# Minibinder design against a bacterial cupin type-2 domain-containing protein

Target sequence: MSVVQAPSAPTHTLGGTTFTSLATPSRGSTTDNSLWRVQLAPGTTPTPHSLTREEIFLVLRGTADVTIDGVQETALTGSAIVVPSGVPFGLGNDGDEPVELLCCLPVGGQAQLGDGTLLTPPWAQ

Starting binder sequence: SLEEELKEIFKEIMEELLLIIFELDGALSQIPDTEENREKREKLKRRLGEKVREYQEVEAEYQRRFQ

Modelled complex:
Amino acid sequence: MSVVQAPSAPTHTLGGTTFTSLATPSRGSTTDNSLWRVQLAPGTTPTPHSLTREEIFLVLRGTADVTIDGVQETALTGSAIVVPSGVPFGLGNDGDEPVELLCCLPVGGQAQLGDGTLLTPPWAQ
Amino acid sequence: SLEEELKEIFKEIMEELLLIIFELDGALSQIPDTEENREKREKLKRRLGEKVREYQEVEAEYQRRFQ
Repeated sequence: MSVVQAPSAPTHTLGGTTFTSLATPSRGSTTDNSLWRVQLAPGTTPTPHSLTREEIFLVLRGTADVTIDGVQETALTGSAIVVPSGVPFGLGNDGDEPVELLCCLPVGGQAQLGDGTLLTPPWAQ
Repeated sequence: SLEEELKEIFKEIMEELLLIIFELDGALSQIPDTEENREKREKLKRRLGEKVREYQEVEAEYQRRFQ
């Protein structure tokens, strides 16, 4: 399967954040990479978390607030955000417009929870 | 159909549980790992574990019914 058509609506919603799976093991049978779109509503505050694999974001629209290992930065439209494996990070939106990002994570990447549990994000699988 | 409605109910439950999981995990990460905070952190870890188990049970039931 060469072309995976985009869904007409977000595939998952958590509060003011939406996720749209684009190419994943369950959507296009990917074996190495998962790709999804995330949209952050205005006022979204970053919630720190870490992943077992490197995660890369590309800002498609707006300006993202980024915290990586406690260091705060802003990422403008067109910028890439590189989050090393195991490093706590969070994304937020302190602006008045939605922020949209493309996200890439290797297949098998999991969220590392504070109680030691590993959880695969549903939008990545 | 009734099957499609049931699928949507499961998905809504899983999304609600997942939101709670990430909110609890975020709260835990913001509390320093010190002896003063030990009890508070352990309470959050227990709540987080409970919600992860609930999510996993619902996810397993979803897979059993619809996969």

All structures and binding effects here are computed predictions, not measurements.

## Step 1: F22W, D25H, Q56Y

The F22W, D25H, Q56Y variant looks like a better binder than the starting design in the prediction. On binder helix 1, the larger W22 keeps target L14 and trades L113 for T47 and H49. H25 retains the aspartate's contacts with target L113 and the G114 backbone, adding a hydrogen bond to the P48 backbone and packing against H49. On helix 2, Y56 rests on target L119 and hydrogen-bonds to the T120 backbone, where glutamine made no steady contact.

Binder E15 and I21 loosen their hold, but the new rings plausibly compensate, though their separate contributions are unknown. This becomes the working design.

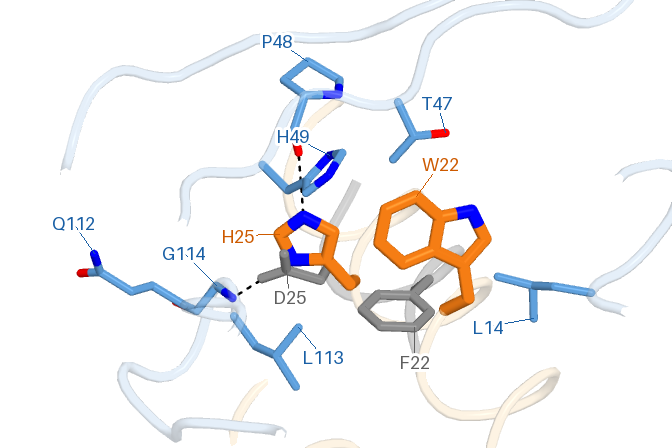
D25H and F22W near target L14, T47, P48, H49, L113 and G114, with old side chains gray, new ones orange and target residues blue. Here and below, any dashes link polar atoms that lie close in one sampled model; some don't hold up in repeat predictions, and the text doesn't count them.

## Step 2: E15A, Y55M

Per the model, E15A with Y55M probably lowers affinity sharply. Binder position 15 hardly reaches the target either way. Y55 lay against target L119, whereas the flexible methionine only grazes T117, L118 and L119. The binder shifts, and its L18 leaves target L14 and W123, suggesting that the tyrosine helps seat it. Neither change is kept.

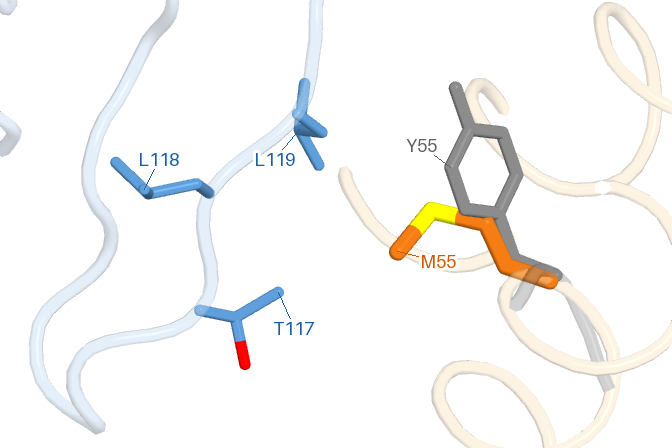
Y55M near target T117, L118 and L119, with the old binder laid onto the new pose.

## Step 3: G26F, Y56H, E59V

For G26F, Y56H and E59V together, the computed verdict is strongly detrimental. No reliable binding arrangement emerges, so only the old contacts offer clues. Valine cannot reproduce the hydrogen bond from binder E59 to target Q125, histidine offers target L119 a smaller ring, and F26 may crowd target T47. The working design stands.

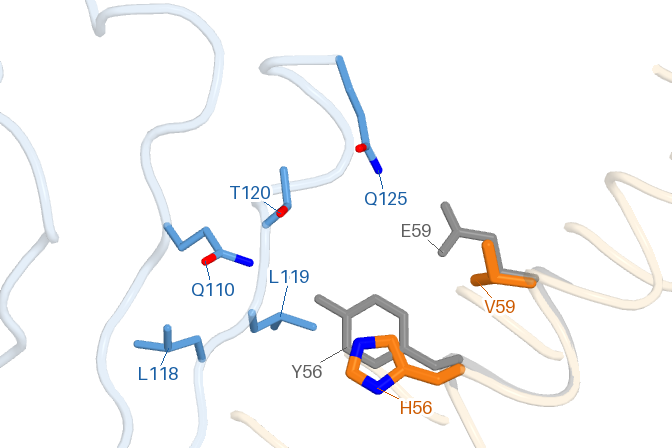
Y56H and E59V laid onto the earlier pose, near target L119, T120 and Q125.

## Step 4: I21E, S29N, L48M

Set against the working design, the I21E, S29N, L48M variant has far inferior predicted binding and is dropped. The model cannot place it with confidence. E21 would bring a charge close to the nonpolar target residues L113 and L119, while M48 replaces a branched side chain fitted against target L113, G114 and D115. Binder S29 only brushed the target.

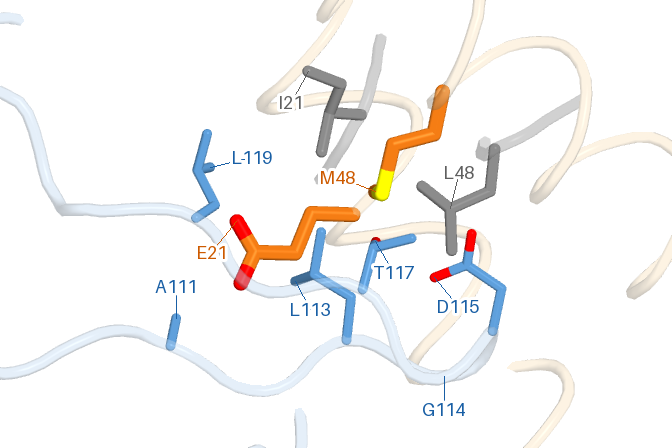
L48M and I21E laid onto the earlier pose, near target L113, G114, D115 and L119.

## Step 5: L19F, I21V, L48E

The binder receives L19F, I21V and L48E, and predicted binding declines. F19 keeps target L14 and adds G15, while V21 remains marginal. E48 hydrogen-bonds to the target's G114 backbone but gives up leucine's packing and brings negative charge near target D115, a likely cost. Binder H25, G49 and E59 also lose hydrogen bonds. The changes are discarded.

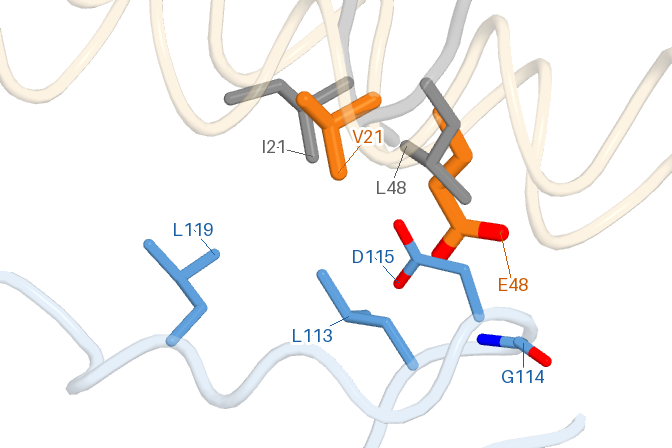
L48E and I21V near target L113, G114, D115 and L119.

## Step 6: H25N, V52L

The H25N, V52L variant is predicted to be a far worse binder than the working design. N25 preserves the hydrogen bonds to the target's P48 and G114 backbone but loses the packing on H49. L52 gains packing on target T117 and L119, yet binder G49 and E59 lose their hydrogen bonds. The bigger leucine may nudge helix 2 out of place. Neither change stays.

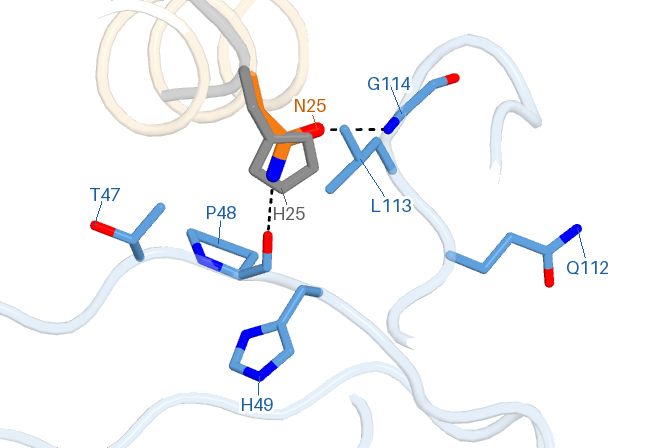
H25N near target P48, H49, L113 and G114.

## Step 7: W22Y, H25Y, L48F

Per the model, combining W22Y, H25Y and L48F probably weakens binding greatly. The binder shifts, with Y22 leaving target T47 and H49 for L113, P122 and W123. Y25 loses the hydrogen bond to target G114, and F48 retains only target L113. Binder L18 and L28 also lose packing. Ring shape seems to matter beyond being aromatic, and the variant is set aside.

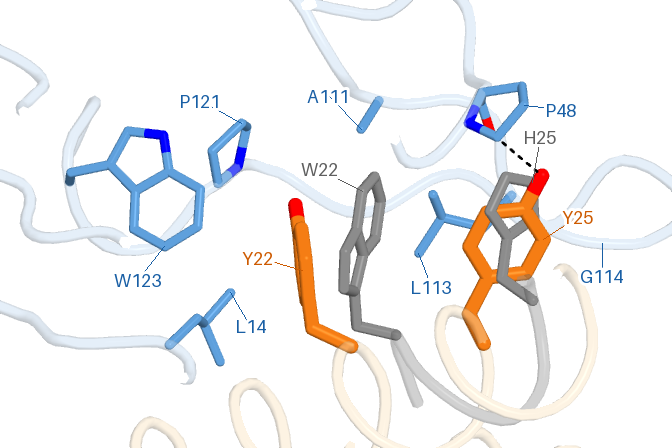
H25Y and W22Y near target L14, P48, L113, G114 and W123.

## Step 8: L28K, K45R, L48S

The modelled verdict on L28K, K45R and L48S is heavily detrimental, with no dependable placement on the target. Binder L28, K45 and L48 together covered the target's L113 to D115 stretch. Arginine preserves the charge at 45, so replacing the leucines with lysine and a small polar serine is the likelier problem. None is adopted.

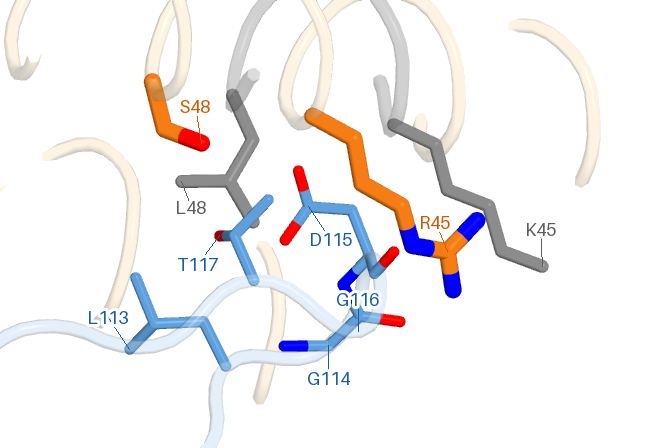
L48S and K45R laid onto the earlier pose, near target L113, G114 and D115.

## Step 9: K45A, L48P, E59I

Compared with the working design, the K45A, L48P, E59I variant is computed to bind far more weakly. A45 and P48 in the binder scarcely reach target D115, and I59 loses the hydrogen bond to target Q125. Proline also lacks the backbone NH that a helix relies on and may distort helix 2. The working design is unchanged.

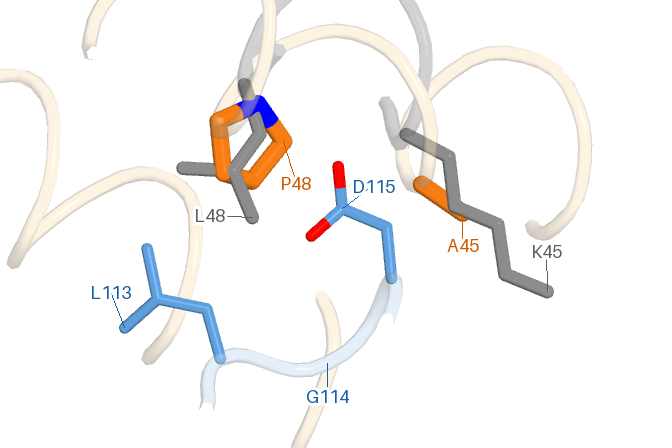
L48P and K45A near target L113, G114 and D115.

## Step 10: L19T, W22K, Y56H

Introducing L19T, W22K and Y56H brings a steep decline in predicted binding. The resulting arrangement is too uncertain to interpret. Binder L19 and W22 previously covered target L14, and Y56 covered target L119. All the replacements are more polar, which probably suits these leucines poorly, and they are not kept.

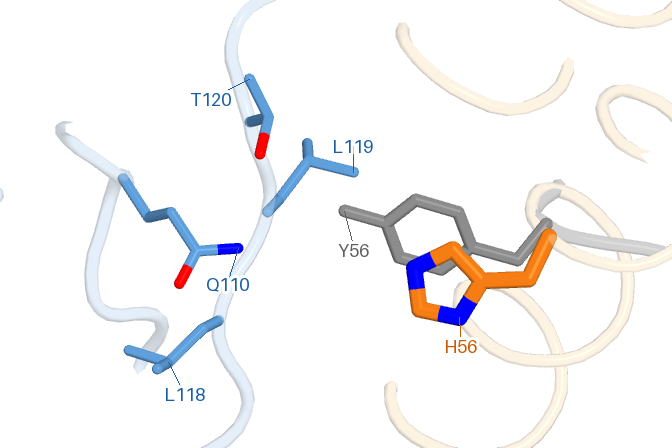
Y56H laid onto the earlier pose, near target L118, L119 and T120.

## Step 11: L48I, G49R

The L48I, G49R variant looks like a better binder than the working design in the model. On binder helix 2, G49 hydrogen-bonded to target D115 through its backbone, whereas R49 forms a salt bridge with it. I48 packs more narrowly than leucine, against target G114 alone. Binder L18 and V52 gain packing on target L119 and T117 respectively, while H25 loses target H49.

Charge pairing is a plausible source of the gain, and arginine also favors a helix more than glycine does, but neither change is tested alone. This becomes the working design.

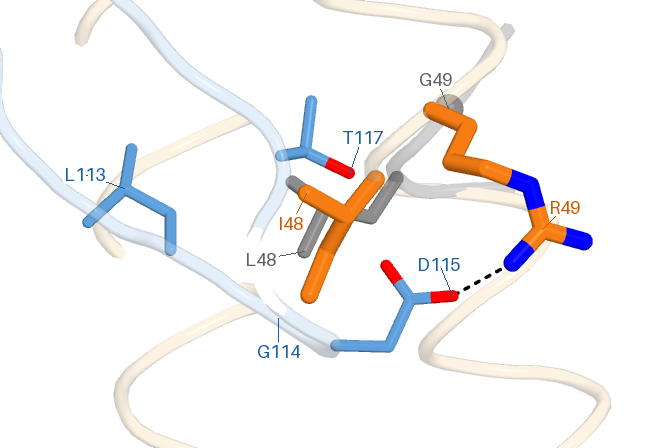
L48I and G49R near target L113, G114, D115 and T117.

## Step 12: L19M, W22S, G26S

Per the model, L19M, W22S and G26S together probably cut affinity severely, and no trustworthy complex results. Serine is much too small to span target L14, T47 and H49 as binder W22 does. That is the likeliest cause, although M19 and S26 may contribute. The variant is dropped.

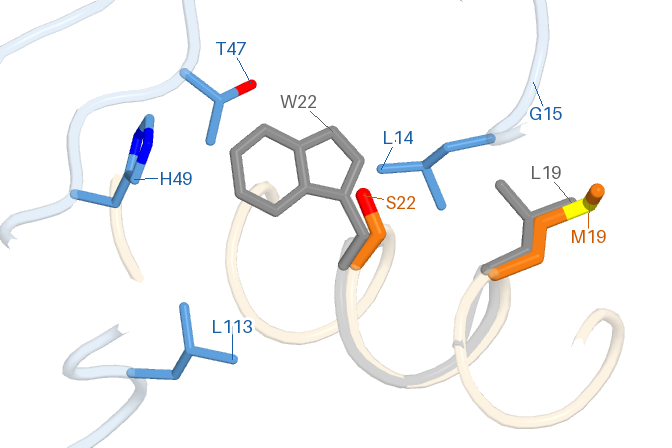
W22S and L19M laid onto the earlier pose, near target L14, T47 and H49.

## Step 13: I9A, E35G

For I9A with E35G, the computed verdict is essentially inconsequential. Binder positions 9, on helix 1, and 35, on helix 2, make no steady target contact before or after, which fits the result. The working design keeps I9 and E35.

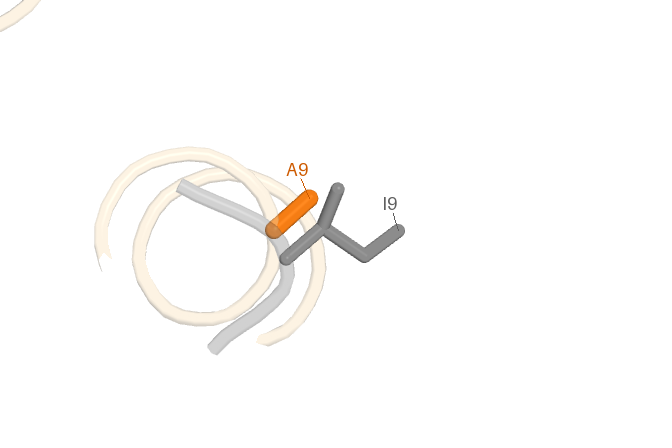
I9A, with no target residue close enough to be drawn.

## Step 14: L19I, W22V, I48L

Set against the working design, the L19I, W22V, I48L variant has much poorer predicted binding. I19 still packs on target L14, and the restored L48 touches target L113 instead of G114. V22 only skims target L14 and misses T47 and H49, while binder L18 loses target L119. The missing tryptophan surface again seems the main cost, and the changes are discarded.

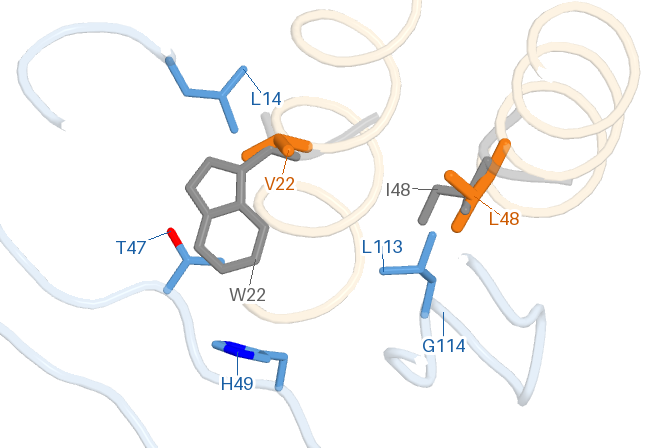
W22V and I48L near target L14, T47, H49, L113 and G114.

## Step 15: I21L, I48P

The binder takes I21L and I48P, and predicted binding falls substantially. L21 gains packing on target L113, but binder positions 48 and 28 both lose target G114. As in step 9, proline probably disturbs helix 2 while covering little of the target loop. Neither change carries forward.

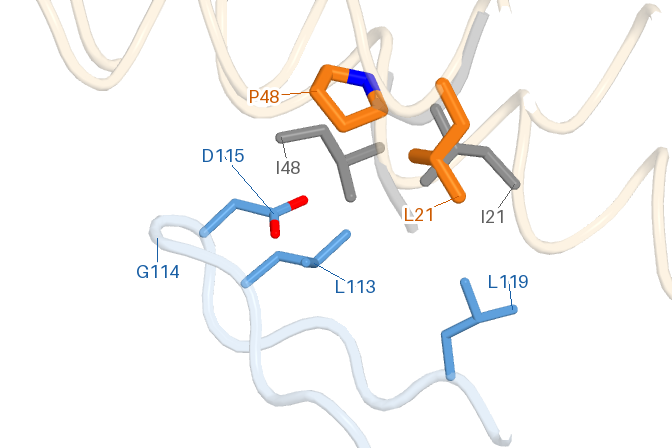
I21L and I48P near target L113, G114, D115 and L119.

## Step 16: H25N, E42D, E59L

The H25N, E42D, E59L variant is expected to bind worse than the working design. N25 reproduces histidine's contacts, and binder position 42 stays clear of the target. L59 cannot hydrogen-bond to target Q125, which may account for part of the decline. Binder L18 also loses target L14 and W123, a shift the local contacts do not explain. The working design stands.

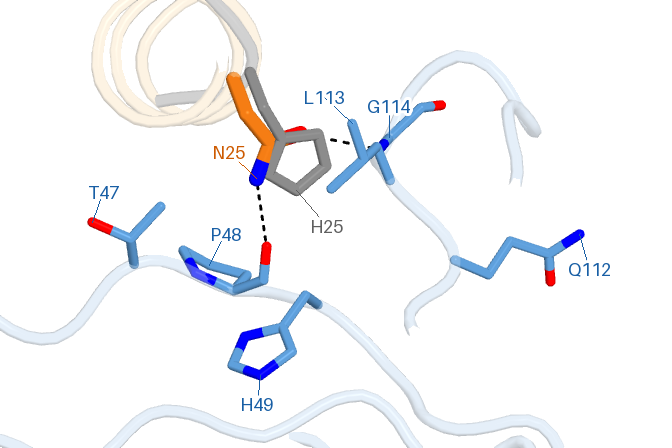
H25N near target P48, L113 and G114.

## Step 17: L6I, R47K

Per the model, L6I with R47K probably leaves affinity about the same. Both changes are conservative, and neither binder position, 6 on helix 1 or 47 on helix 2, steadily touches the target. They are not adopted.

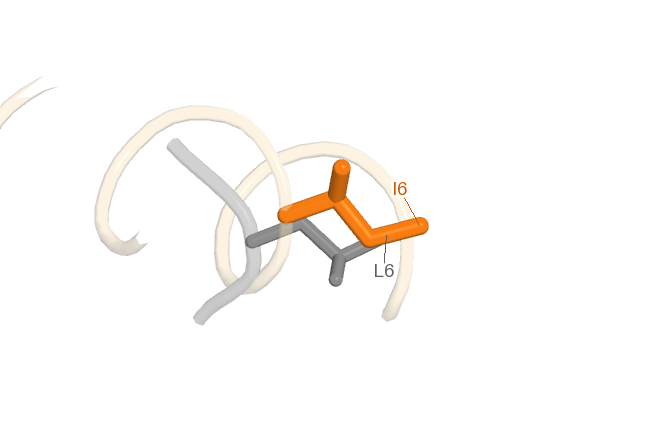
L6I, with no target residue near enough to be shown.

## The resulting design

The best design comes from step 11 and carries F22W, D25H, L48I, G49R and Q56Y. It is predicted to bind far better than the starting design, with a confidently modelled interface.

Final binder sequence: SLEEELKEIFKEIMEELLLIIWELHGALSQIPDTEENREKREKLKRRIREKVREYYEVEAEYQRRFQ

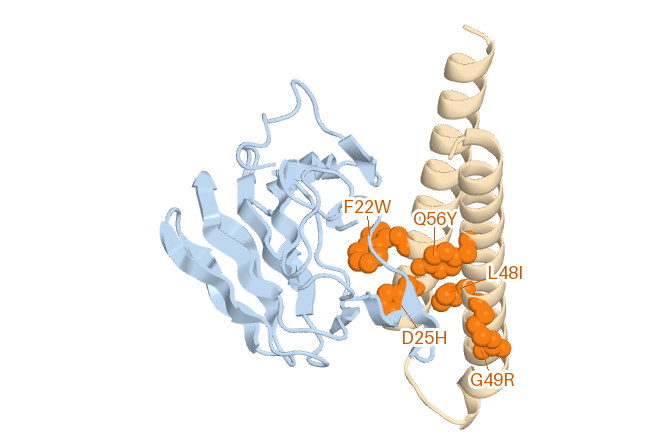
The whole final complex, with the target pale blue, the binder pale orange and side chains that differ from the start as orange spheres.

## What this target wants from a binder

On binder helix 1, the predictions favor nonpolar L18 and L19 against target L14, with L18 also reaching L119, P122 and W123. They favor a broad tryptophan at 22 across target L14, T47 and H49, and histidine at 25 hydrogen-bonding to the target's P48 and G114 backbone. Binder L28 and S29 rest on target G114 and P48 respectively.

On helix 2, they favor a branched nonpolar residue at 48 against target G114, and positive K45 and R49 beside target D115. A compact V52 meets target T117, tyrosines at 55 and 56 cover target L119, and glutamate at 59 hydrogen-bonds to target Q125.

The predictions disfavor variants with smaller side chains at binder position 22, proline or polar residues at 48, replacements for either tyrosine, or nonpolar residues at 59. The changes tried away from the interface at 6, 9, 35 and 47 make little predicted difference. Because every step combines changes, these single-position preferences remain inferences.